Researcher: The target is ZapA, a cell division protein from Bacillales. Its site is a largely helical surface with adjoining strands.

Target sequence: MGTENNHRIRVTICGQEYTVRGPASEAHLREVAQLVDAVMQRVAAANPNLDLRRQAVLAALNIADDLVRLQQEYRELLELLDQQTRSSSTR

Starting minibinder, 86 residues: SLSMKEKIAEYIGALKLAILILDANADDVKGLSGEEVEFIDRLVEQLKEILDEFIKRFVKRLGGDSDEDVRKVKAQFDFFETKDSQ

Computed backbone of the complex, before any changes:
């Protein structure tokens, strides 16, 4: 299914070890895993009485919230660039 | 520092991995009611749909708007494996 060119790394996320595979570089896969681990550790620290499954749900929601915000900022940047293109157009 | 495009791609990957962790632990239901399990399962499916929409929007804003461009980005994370593989 397109996994023959995949990189394979082992990462620890919130005390659990995972094998992560994908076509992205090992450096990218590690950055992704570190981001997830950091979010889950913050959720666990803020919610020490929650089980791992609920902590993972909260981590996913936090990541999704950040992503919504980043995509909105990106859209706004593209709109500013489009406005600048129209303002500077001489044709 | 990372461009905004690179940061968005990192967060898309992070959301995909978080969803894989949820899927990998879906069978660990001790201490959860049947209703709690169903809620988590539905939330995971909604997150997958949200992730798909994020990828589509991101690819279009990169100047790619073909199904191939979307498939390439999705393929980077379609085959993440979880623990228990060895």
């Amino acid at each position: 299914m397109g996994t023959e060119n995949n990189h394979r790394i082992r990462v620890t996320i919130c005390g659990q070890e995972y094998t992560v595979r994908g076509p992205a570089s090992e450096a990218h896969l590690r950055e992704v895993a570190q981001l997830v681990d950091a979010v889950m550790q913050r959720v666990a620290a803020a919610n020490p009485n929650l089980d791992l499954r609920r902590q993972a749900v909260l981590a996913a929601l936090n990541i999704a919230d950040d992503l919504v915000r980043l995509q909105q900022e990106y859209r706004e940047l593209l709109e500013l660039l489009d406005q600048q293109t129209r303002s500077s157009s001489t044709r | 520092s990372l461009s905004m495009k690179e940061k968005i791609a990192e967060y898309i990957g992070a959301l995909k991995l978080a969803i894989l962790i949820l899927d990998a632990n879906a069978d660990d239901v001790k201490g959860l009611s049947g209703e709690e399990v169903e809620f988590i399962d539905r939330l995971v499916e909604q997150l997958k749909e949200i992730l798909d929409e994020f990828i589509k929007r991101f690819v279009k804003r990169l100047g790619g708007d073909s199904d191939e461009d979307v498939r390439k980005v999705k393929a980077q994370f379609d085959f993440f494996e979880t623990k228990d593989s060895q």

Modeller: Every structure and binding outcome here is computed rather than measured.

Researcher: Is the K83L variant an upgrade or a downgrade for binding?

Modeller: Neither; it is predicted to be a sideways move. On the binder's strand, leucine keeps lysine's contact with target Tyr18 and adds Val20. Nearby backbone hydrogen bonds form with target Arg21, but bring no net benefit.

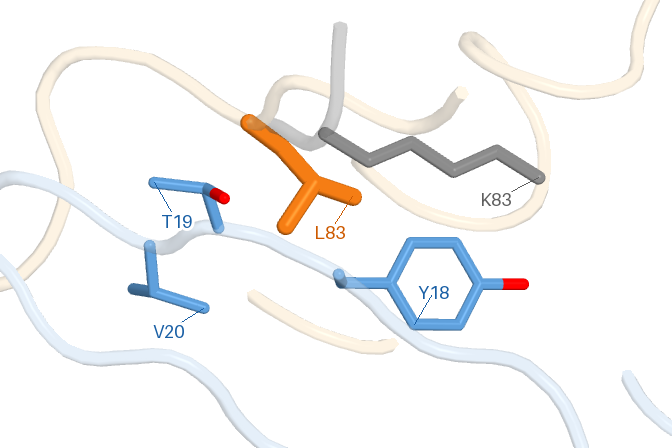
K83L near target Tyr18 and Val20, with the old binder overlaid on the new pose: old side chain gray, new orange, target blue. Throughout, dashed lines are the polar contacts of just the one model drawn; only those that persist from model to model count as bonds in the text.

Researcher: Following F79Q, how does the binder compare with the running best, still the starting design?

Modeller: It is predicted to bind worse. Binder Phe79, in a loop, only grazes target Arg21, and the variant cannot be placed reliably. Losing a hydrophobic ring may matter, but that faint contact does not explain the drop.

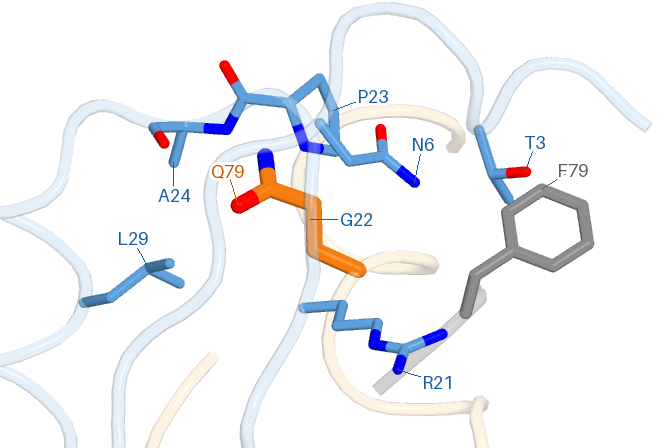
F79Q overlaid on the earlier pose, near target Arg21, Pro23 and Leu29.

Researcher: Should I prioritize F54L when choosing binders to make?

Modeller: Yes, predicted binding rises, and this becomes the running best. On the binder's second helix, leucine retains the ring's contacts with target Leu67, Val68 and Gln71, and adds a backbone hydrogen bond to Gln71. A smaller side chain may let the helices fit together better.

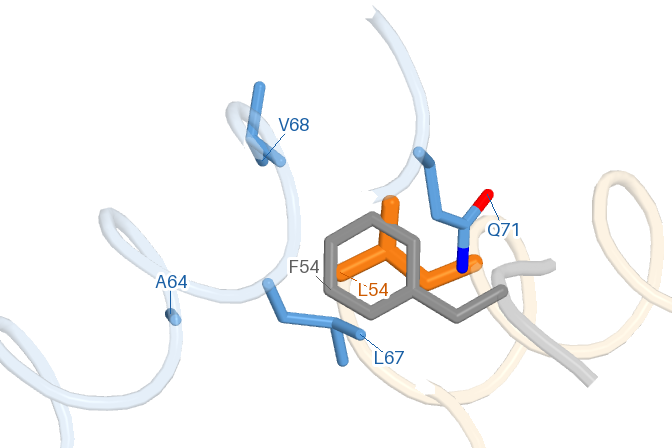
F54L beside target Leu67, Val68 and Gln71.

Researcher: Would the binder bind better or worse after K83N?

Modeller: Worse, according to the prediction. In this design neither lysine nor asparagine holds a steady contact with the target, so the cause is unclear.

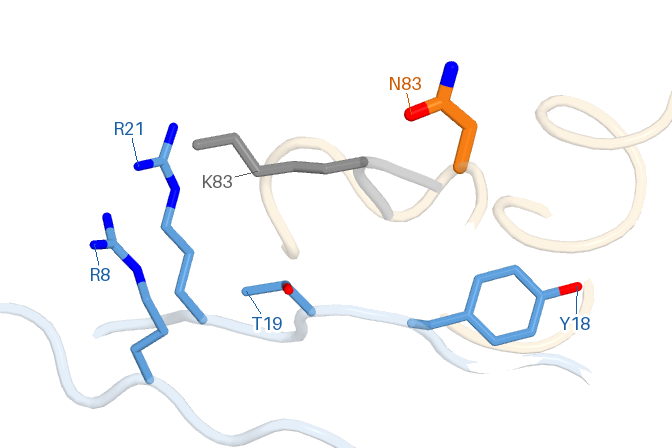
K83N near target Tyr18, Thr19 and Arg21.

Researcher: Can the E10I variant out-bind the running best?

Modeller: Yes, by a large predicted margin, so E10I is carried forward. Glu10, on the binder's first helix, rests against target Leu35 but lies near the equally negative Glu31. Isoleucine instead packs against target Glu31 and Val32. The gain probably reflects both relief of charge repulsion and a better hydrophobic fit.

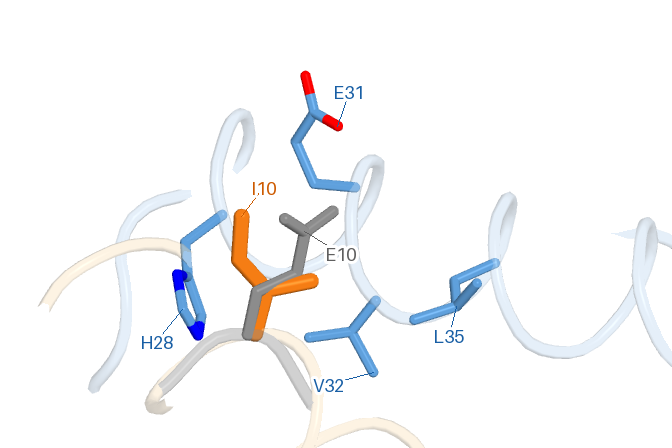
E10I beside target Glu31, Val32 and Leu35.

Researcher: Will D84N let the binder engage the target more strongly?

Modeller: No, about as strongly in the model. This loop residue keeps its packing and backbone hydrogen bond with target Glu17. Asparagine removes the like-charge pairing, touches target Tyr18 and hydrogen-bonds to Thr19, yet gains nothing overall, so aspartate stays.

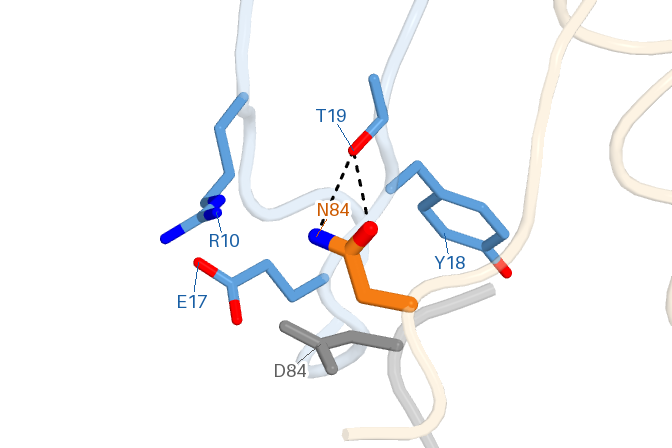
D84N beside target Glu17, Tyr18 and Thr19.

Researcher: Is K5L+D28E an upgrade or a downgrade?

Modeller: Neither; predicted binding is level. Binder position 5, on the first helix, leans on target Tyr74 as either lysine or leucine. Binder loop residue 28 stays peripheral, brushing target Leu52 and Arg53 before and only Arg53 afterward.

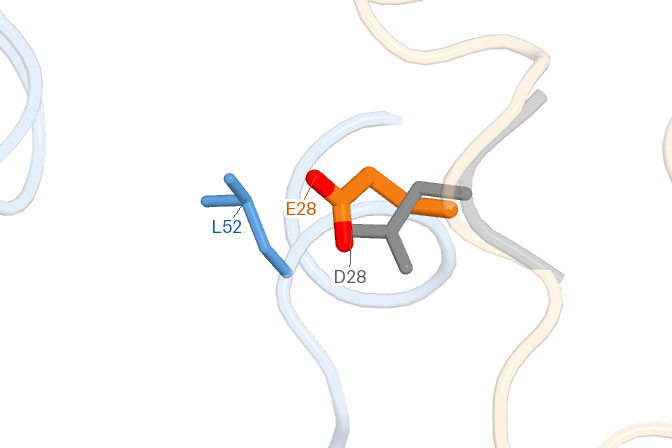
D28E near target Leu52.

Researcher: Following L54Q+R61L, how does the binder compare with the running best?

Modeller: It is predicted to bind better, and both second-helix mutations are kept. Binder Gln54 still packs against target Leu67 and Val68 and adds another hydrogen bond to Gln71. Binder Leu61 keeps target Tyr74 and gives up contact with Arg75 and Leu78, while removing a positive charge beside Arg75. Either mutation could be responsible.

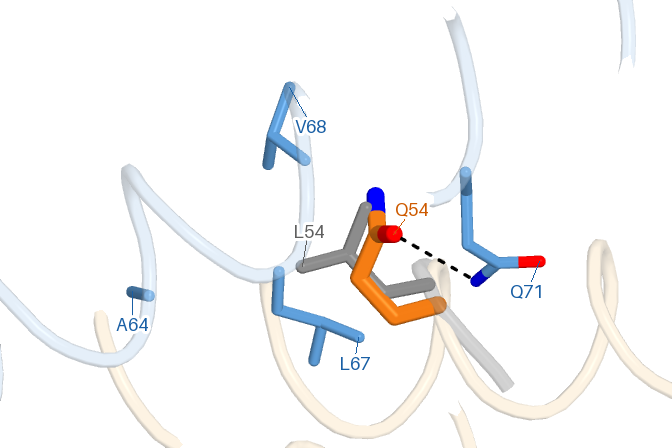
L54Q beside target Leu67, Val68 and Gln71.

Researcher: Should I prioritize Y11R?

Modeller: No, predicted binding falls sharply. Tyr11, on the binder's first helix, lies against target Leu35, Asp66, Leu67 and Leu70. The arginine variant has no dependable pose. Although target Asp66 offers an opposite charge, this leucine-rich patch probably suits an aromatic ring much better.

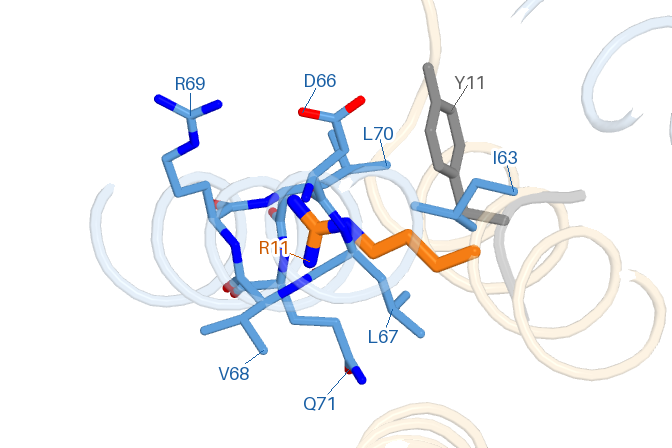
Y11R overlaid on the earlier pose, near target Asp66, Leu67 and Leu70.

Researcher: Would binding be better or worse after Y11R+E36D?

Modeller: Far worse in the prediction, with no reliable placement. Besides losing the tyrosine, this shortens Glu36 on the binder's second helix, which forms a salt bridge with target Arg54. Y11R alone produces a large drop, so all that follows for E36D is that it offers no rescue.

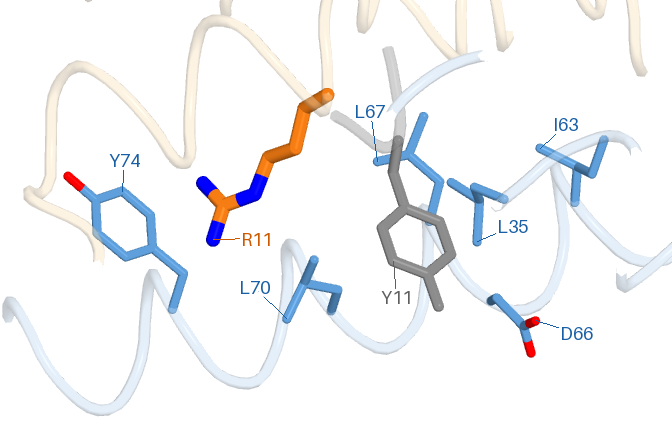
Y11R among target Leu35, Asp66, Leu67 and Leu70.

Researcher: Can A14V+D78P out-bind the running best?

Modeller: No, it is predicted to fall far short, and its pose is uncertain. Ala14, on the binder's first helix, sits against target Leu35 and Ile63, while binder loop residue Asp78 skims target Arg21, Gly22 and Pro23. Valine might crowd the interface or proline might distort the loop; their effects cannot be separated.

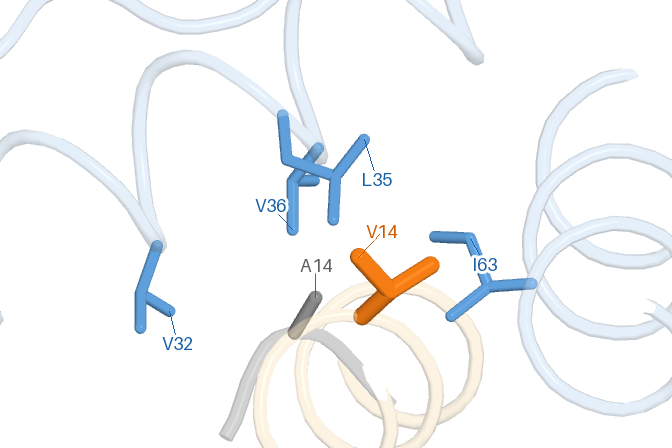
A14V overlaid on the earlier pose, near target Leu35 and Ile63.

Researcher: Will I50L let the binder engage more strongly?

Modeller: No, expected binding is similar. Either isomer on the binder's second helix scarcely reaches target Ala64 and Val68. Contacts elsewhere with target Arg53 and Leu61 disappear without evident cost.

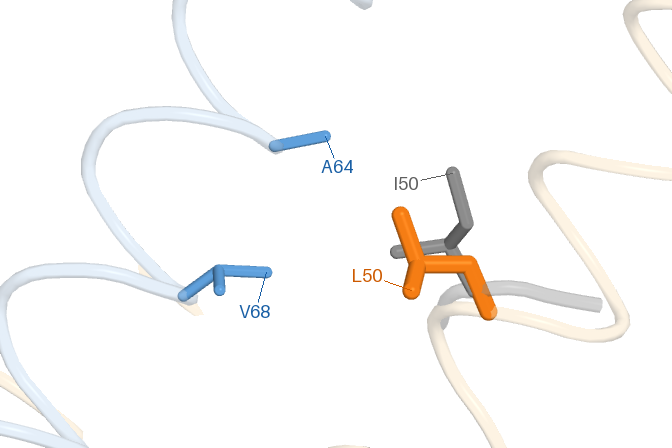
I50L near target Ala64 and Val68.

Researcher: Is A18I+Q54T an upgrade or a downgrade?

Modeller: Neither, as modelled, so the running best stands. On the binder's first helix, Ile18 extends alanine's contact with target Ala60 to Val36, Met40 and Ala59. Binder Thr54 loses target Val68 and the extra hydrogen bond to Gln71. A gain may offset a loss, or both may be neutral.

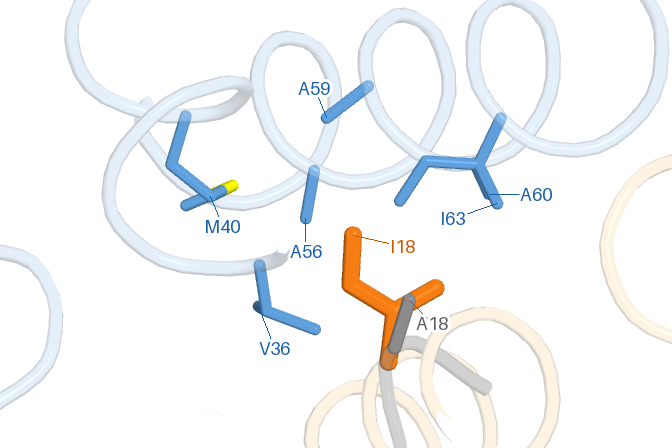
A18I among target Val36, Met40, Ala59 and Ala60.

Researcher: Following L22A, how does the binder compare?

Modeller: It is predicted to bind better and becomes the running best. This first-helix position keeps its backbone hydrogen bond to target Arg53 but stops touching Ala56 and Val57. Binder Ile21 now reaches target Met40 and Ala56, and binder Asn25 reaches target Arg53, although the salt bridge to target Arg54 is lost. Trimming the side chain may let its neighbours settle closer.

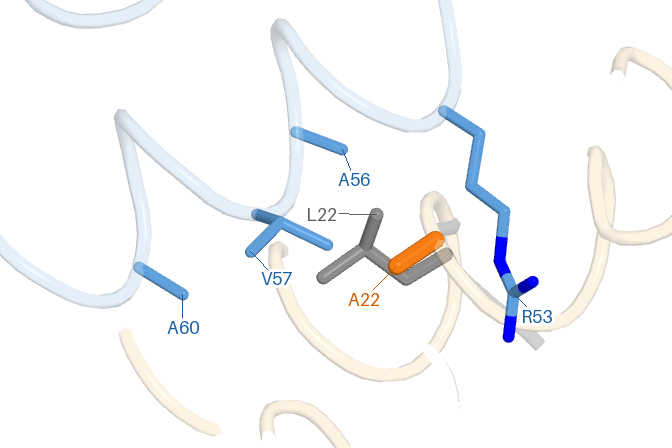
L22A beside target Arg53, Ala56 and Val57.

Researcher: Should I prioritize A22K?

Modeller: No, predicted binding drops steeply. Alanine's backbone bonds to target Arg53, whereas the lysine variant has no trustworthy pose. Lysine restores bulk and brings positive charge near that arginine, both plausible penalties.

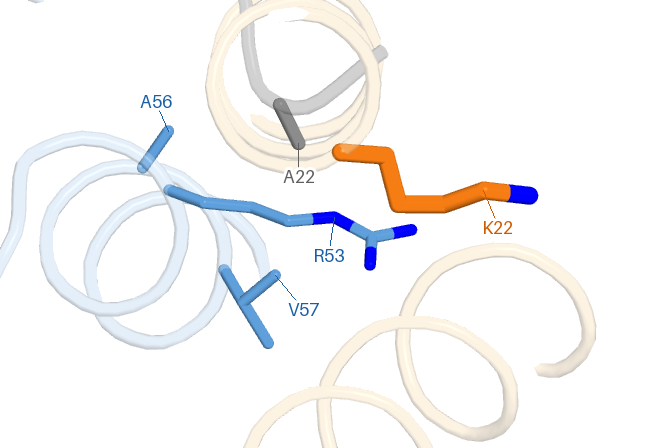
A22K overlaid on the earlier pose, near target Arg53, Ala56 and Val57.

Researcher: Would binding be better or worse after L43I+F80T?

Modeller: Neither; it is expected to be similar. On the binder's second helix, Ile43 keeps target Val57 and adds Leu61. Binder strand residue 80 pairs with target Arg21 through the backbone before and after, which may explain why the ring is dispensable here.

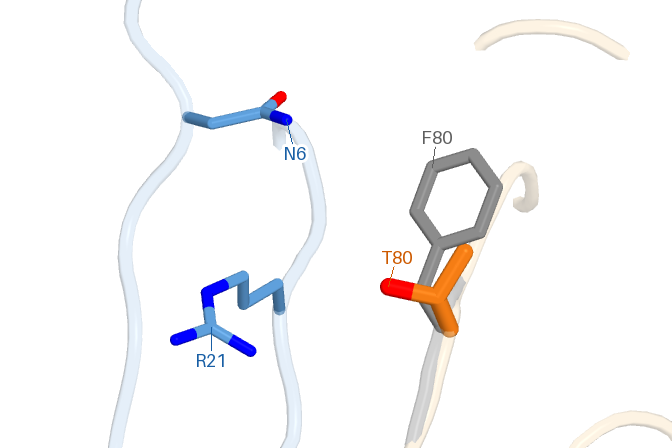
F80T near target Asn6 and Arg21.

Researcher: Can Q54L out-bind the running best?

Modeller: No, they tie in the prediction, so glutamine stays. Leucine keeps target Leu67, Val68 and the backbone bond to Gln71, while glutamine's extra hydrogen bond and binder Phe58's backbone bond to target Gln71 vanish. This reversal suggests that R61L supplies the earlier paired gain, though the design now also contains L22A.

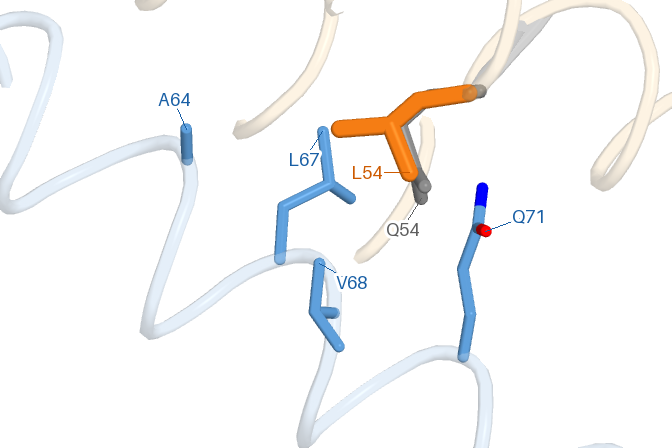
Q54L beside target Leu67, Val68 and Gln71.

Researcher: Which design is best overall?

Modeller: Relative to the start, it carries E10I+L22A+F54Q+R61L, with a confidently modelled interface and far better predicted binding.

Final sequence: SLSMKEKIAIYIGALKLAILIADANADDVKGLSGEEVEFIDRLVEQLKEILDEQIKRFVKLLGGDSDEDVRKVKAQFDFFETKDSQ

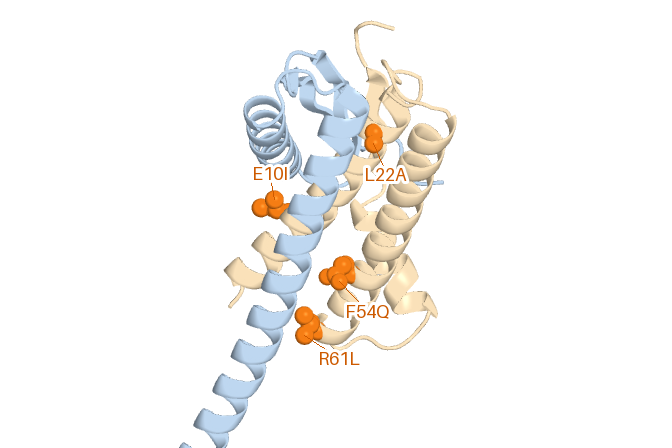
The final complex, with the target pale blue, the binder pale orange and side chains differing from the start as orange spheres.

Researcher: What does this target want from a binder?

Modeller: The predictions favor a mostly hydrophobic helical face, with binder Ile8, Tyr11, Leu15, Leu17 and Ile21 providing much of the packing, plus a strand that pairs its backbone with target Thr19 and Arg21. On the binder, they favor a nonpolar residue at 10, tyrosine at 11, a small residue at 22, leucine or glutamine over phenylalanine at 54, and probably an uncharged residue at 61.

They argue against like charges beside target Glu31 and probably Arg53 and Arg75, against arginine at binder position 11, and against F79Q, K83N and the A14V+D78P pair. Extra contacts alone do not reliably improve predicted binding; matching size and charge along the helices appears to matter more.